# Side-chain swaps in a nanobody against a phage tail fiber protein

The starting design is a nanobody that sits with its CDR2 and CDR3 loops against a putative tail fiber protein from unclassified Caudoviricetes.

Target sequence: MSVLLKNNARTTLATAISSVDTLIRVRVGHGDMFPTPTKPEEWFPVTIEDESGNIEVCRASLRNGDAISVQRGAEGSQARAFIAGAAVELRLTAGALADLKGMGGAGKLLLNITDAKLEGQ

Starting nanobody: QVQLVESGGGLVQAGGSLRLSCTASGYSIKNFPMAWYRQAPGKERELVAAINEFGRTEYADSVKGRFTISRDNTKNTVSLQMDSLKPEDTAVYYCNARGFDFTTGEDLDFWGQGTQVTVSS

Predicted starting complex, target first:
Amino acid sequence: MSVLLKNNARTTLATAISSVDTLIRVRVGHGDMFPTPTKPEEWFPVTIEDESGNIEVCRASLRNGDAISVQRGAEGSQARAFIAGAAVELRLTAGALADLKGMGGAGKLLLNITDAKLEGQ
Amino acid sequence: QVQLVESGGGLVQAGGSLRLSCTASGYSIKNFPMAWYRQAPGKERELVAAINEFGRTEYADSVKGRFTISRDNTKNTVSLQMDSLKPEDTAVYYCNARGFDFTTGEDLDFWGQGTQVTVSS
């Protein structure tokens, strides 16, 4: 797995999604704030949050313009409906941090502090 | 070319059951959400059930507990098991595949021709 990160990726949903939708659309022209995976192992975290404070963590695997392909309900969150205007952000999640450290989600009491450079080591 | 072909419709007495099937050709359903819609005379087409590529399902309130959507990616089919049928379930039922081609940036929206379900009292 190879997590991609990008500063200041913050926008809103352009269209409502149900709990089963795996395609999200962000505001026109805002997709470029987010990474573009080019390999099957590349991904980035996406957090969706509404005005009531409901939060879902998603795993993005593809992006073309303002369209993003996501796996819903990641990292112990629940897939749910969101209306247009809900916040959509790339946040550093526990899963993203674990991927950077090479922990593979099977972490125990070992703390591995590594450089931010994951590839080319 | 993509074709969705529905089958399994017919006449059934209230309280009975039917199983609808939708087989896709020219199109692999493996990576796409699939849905069943219905349209009664004089009414708008409405979502009945949806299933995403990860197996998560969603149902209209009017059919929860009575209908079950399922997919079989090896047979390239999606099915709708309809139990405890009511006269209100009488409609033409349509299979739908809706997605997005992340390579070309095109929306994909395919519909079958529909199959009639008639529930007699």

All structures and outcomes here are computed rather than measured, so real binding may differ. Numbering runs sequentially along each chain, without an antibody scheme, and residues belong to the nanobody unless marked as the target's.

In CDR2, N52 hydrogen-bonds to the backbone of target V20, E53 to target T22, and E58 to target S18 and S19, all in one loop. F54 rests against target T22 and Q71, and R56 against target V20 and A79.

CDR3 covers the neighboring strands. F100 touches target L23, R25, N64 and A67. F102 lies across target L23, L62, R63, A67, I68 and S69, and its backbone hydrogen-bonds to target N64. D107 forms a salt bridge with target R25.

## Round 1: R56K, E58R and G105D

With R56K and E58R in CDR2 and G105D in CDR3, computed binding goes down sharply from the start. The variant has no reliable pose, so its contacts are unknown. Arginine may disrupt E58's hydrogen bonds to the target serines, but the three effects cannot be separated.

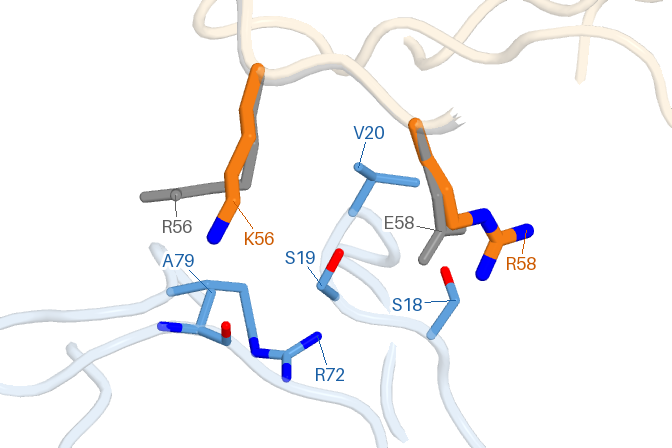
E58R and R56K overlaid on the earlier pose near target S18, S19 and V20, with old side chains gray, new ones orange and target residues blue. In every panel, a dashed line is a polar contact in that particular model; a bond that most other predictions lack is treated as absent in the text.

## Round 2: R56K, F102Y and D107S

Combining R56K, F102Y and D107S sends computed binding far down. Serine cannot keep the salt bridge to target R25, and tyrosine adds a polar hydroxyl to a closely surrounded ring. Either could explain why no clear placement emerges.

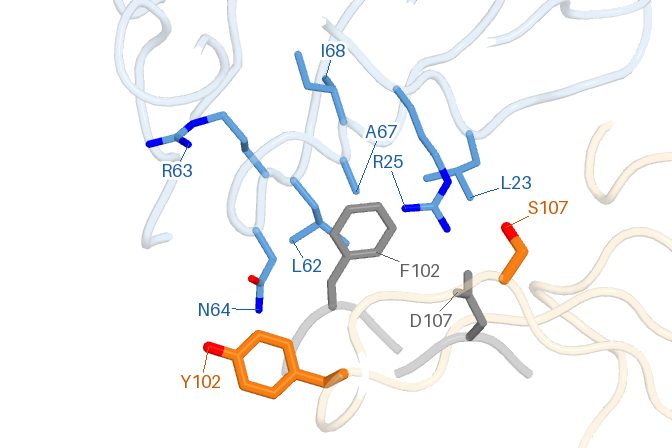
F102Y and D107S overlaid on the earlier pose near target L23, R25 and L62.

## Round 3: F102Y

F102Y alone also takes computed binding down steeply, leaving the pose uncertain. The patch around target L23, L62 and I68 may lack room or a hydrogen-bond partner for the hydroxyl.

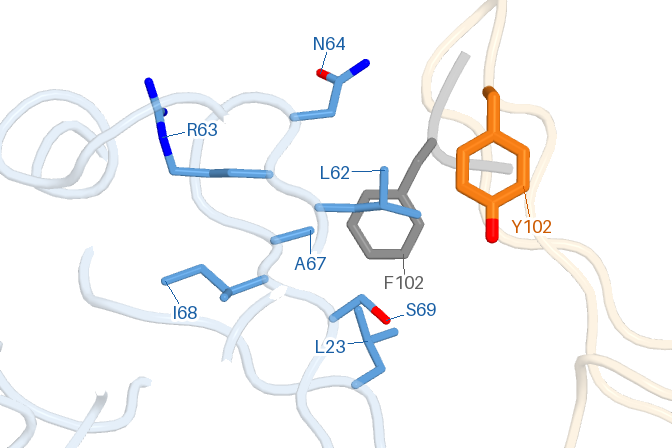
F102Y superimposed on the earlier pose among target L23, L62, A67 and I68.

## Round 4: F100W and F102G

Under F100W and F102G, computed binding goes far down, and the start remains the running best. Tryptophan enlarges one ring beside target L23 and A67 while glycine removes the other. No dependable pose results, perhaps because the hydrophobic fit is lost.

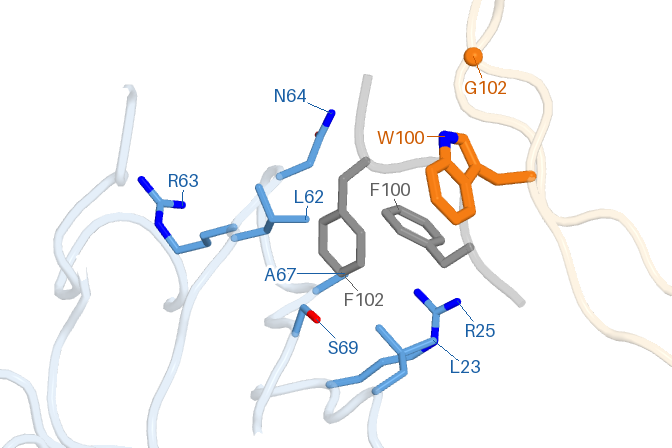
F100W and F102G on the earlier pose beside target L23, N64 and A67.

## Round 5: F54Y and T103E

With F54Y in CDR2 and T103E in CDR3, computed binding goes up, and both swaps enter the running best. Y54 keeps the ring's contacts with target T22 and Q71, while E103, like threonine, only grazes target N64. These unchanged contacts do not explain the gain.

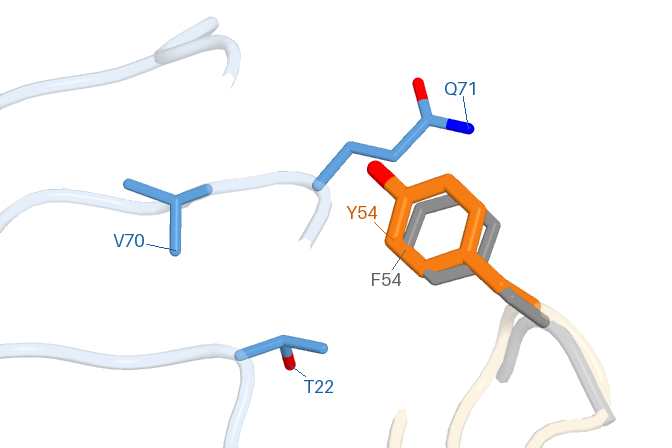
F54Y beside target T22, V70 and Q71.

## Round 6: P33Q

P33Q in CDR1 moves computed binding up and is carried forward. Proline makes no lasting target contact, whereas glutamine hydrogen-bonds to the backbone of target V20, plausibly adding an anchor on that loop. F102 also gains packing against target N64.

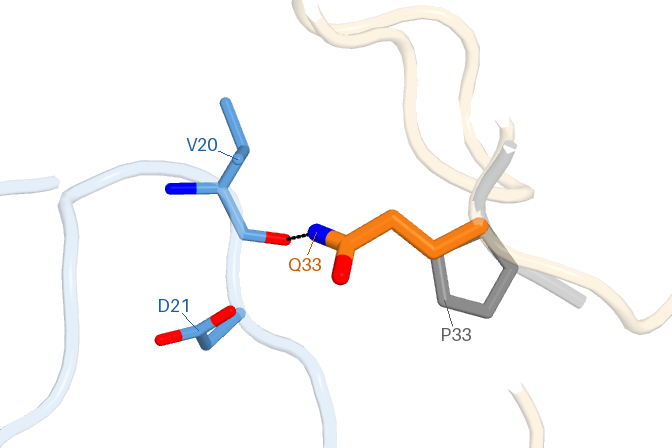
P33Q next to target V20 and D21.

## Round 7: Q33K, M34L and R56G

After Q33K, M34L and R56G, computed binding goes up again, and all three join the running best. K33 trades the backbone hydrogen bond for a salt bridge with target D21. Position 34 stays off the interface, and G56 gives up arginine's packing, merely brushing target V20. The charge pair is an appealing explanation, but no variant isolates it.

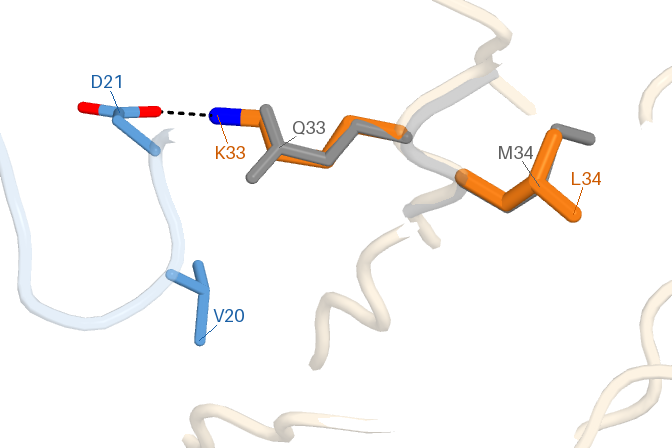
Q33K and M34L with target V20 and D21.

## Round 8: Y54S and D107Y

Y54S with D107Y drives computed binding far down from the new running best. The pose is unresolved, possibly because serine lacks the ring that meets target T22 and Q71, and tyrosine lacks the charge that pairs with target R25.

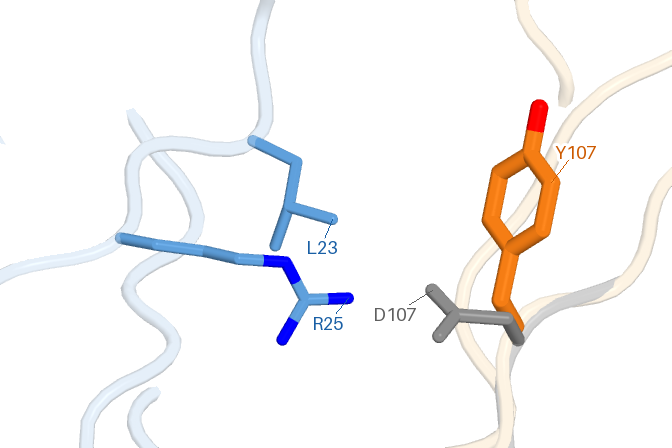
D107Y overlaid on the earlier pose near target L23 and R25.

## Round 9: Y54T and F100T

On swapping in Y54T and F100T, computed binding goes down heavily, with no trustworthy pose. Small, branched threonines probably cannot cover what the rings do: target T22 and Q71 for Y54, target L23 and A67 for F100.

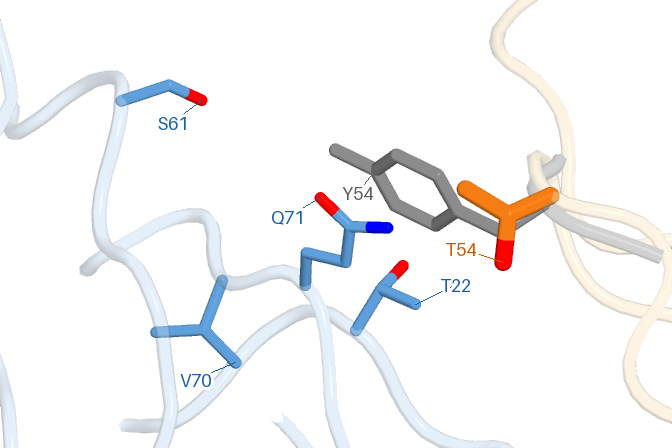
Y54T on the earlier pose near target T22 and Q71.

## Round 10: E53K and G56R

E53K and G56R bring computed binding down a long way, and the nanobody's position becomes unclear. Earlier designs accommodate R56, so suspicion falls on reversing the charge of E53, which hydrogen-bonds to target T22. That swap is not tested alone.

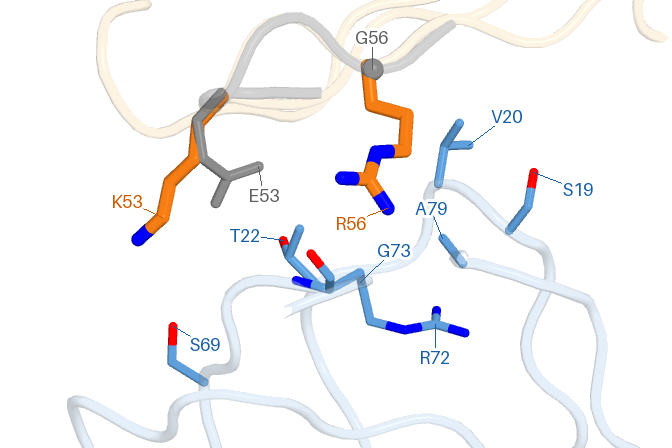
E53K and G56R superimposed on the earlier pose near target V20, T22 and A79.

## Round 11: K33N and F100V

With K33N and F100V, computed binding goes sharply down. Neutral asparagine cannot form the salt bridge to target D21, and valine, though hydrophobic, may fall short of target L23 and A67. No reliable structure shows which matters more.

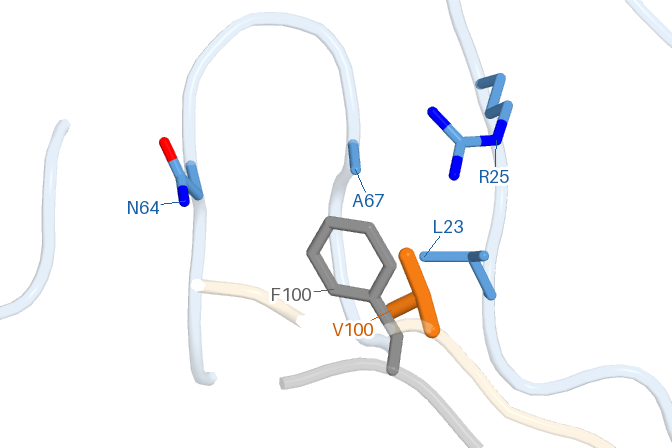
F100V beside target L23, R25, N64 and A67.

## Round 12: Y54D

The single swap Y54D sends computed binding far down, without a settled pose. A short carboxylate replaces the ring against target T22 and Q71, probably losing packing and adding a charge that is costly to shield from water.

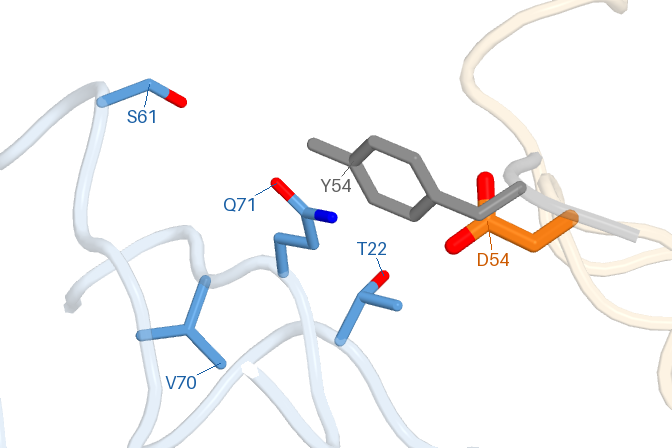
Y54D near target T22, S61, V70 and Q71.

## Round 13: G56E and F102K

Given G56E and F102K, computed binding goes down greatly, and no convincing pose appears. Glutamate adds charge near target V20, while lysine replaces the ring on a largely nonpolar patch. The latter is a likely culprit, considering the sensitivity seen in round 3.

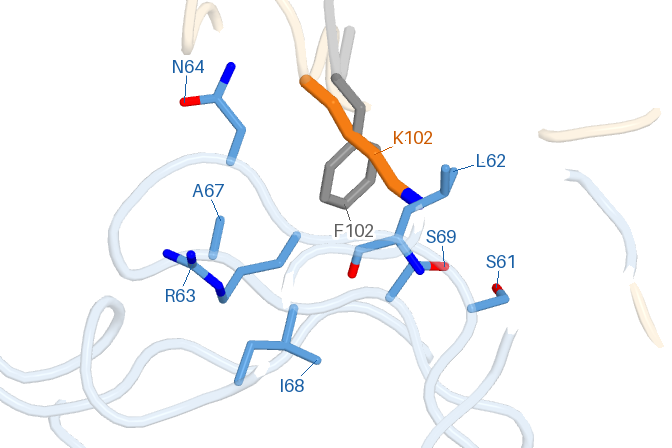
F102K overlaid on the earlier pose among target L62, R63, A67 and I68.

## Round 14: Y54F, E103K and D107T

Y54F, E103K and D107T take computed binding far down, although a pose survives. F54 still meets target T22 and Q71, K103 grazes target N64, and T107 holds target R25 by a hydrogen bond instead of a salt bridge. Losing negative charge near that arginine may be the cost, though the missing tyrosine hydroxyl could contribute.

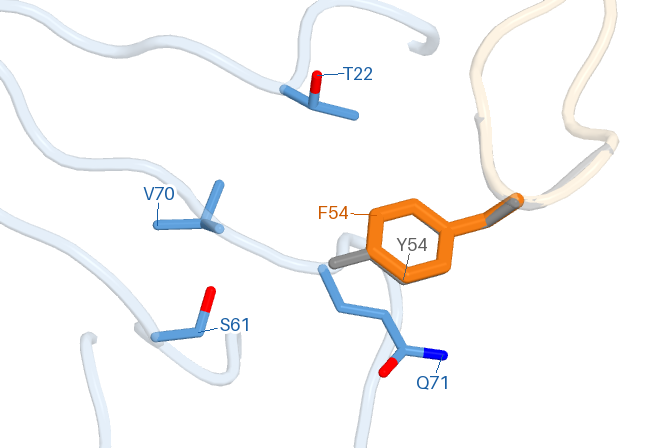
Y54F beside target T22, V70 and Q71.

## Round 15: E53L, E58V and F100E

With E53L, E58V and F100E, computed binding goes down steeply, leaving no clear pose. Nonpolar side chains replace the hydrogen-bond partners of target T22 and S18, and a charge replaces the ring at target L23 and A67. Each plausibly mismatches its surface.

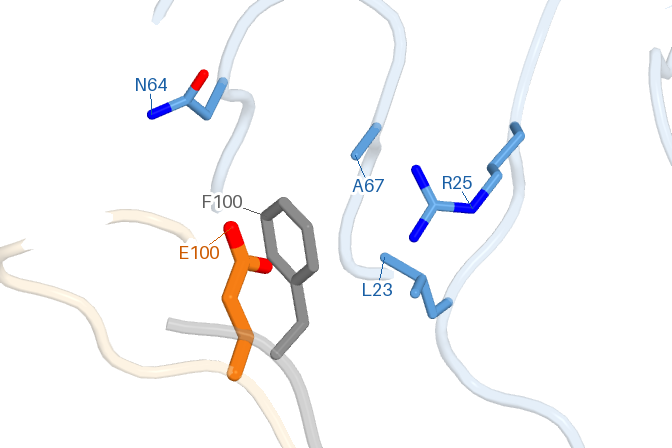
F100E on the earlier pose near target L23, R25 and A67.

## What this target wants from a binder

The best design comes from round 7 and carries P33K, M34L, F54Y, R56G and T103E. Its computed binding is far above the start's, and its interface is confidently predicted.

Final nanobody: QVQLVESGGGLVQAGGSLRLSCTASGYSIKNFKLAWYRQAPGKERELVAAINEYGGTEYADSVKGRFTISRDNTKNTVSLQMDSLKPEDTAVYYCNARGFDFETGEDLDFWGQGTQVTVSS

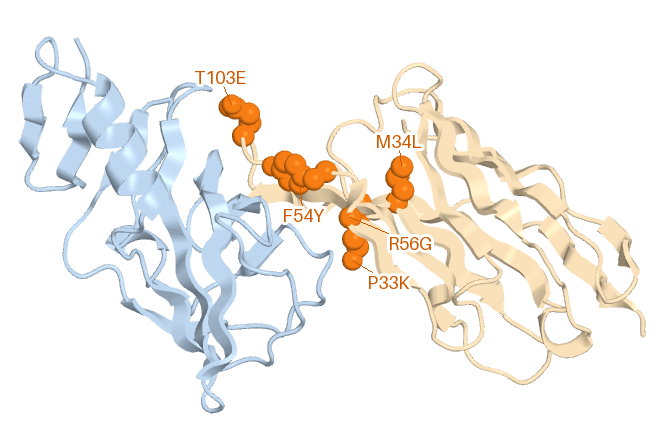
The final complex, with the target pale blue, the nanobody pale orange and side chains that differ from the start as orange spheres.

The predictions favor aromatic packing: F102 across the target's strands, F100 on target L23 and A67, and Y54 against target T22 and Q71. Around these rings they favor complementary charges, K33 for target D21 and D107 for target R25, with N52, E53 and E58 hydrogen-bonding to the target's loop.

The clearest things to avoid are tyrosine at 102 and aspartate at 54, each of which lowers predicted binding alone. The predictions also disfavor replacing the rings with small or charged side chains and removing the acids at 53, 58 or 107, though that evidence largely comes from combined swaps.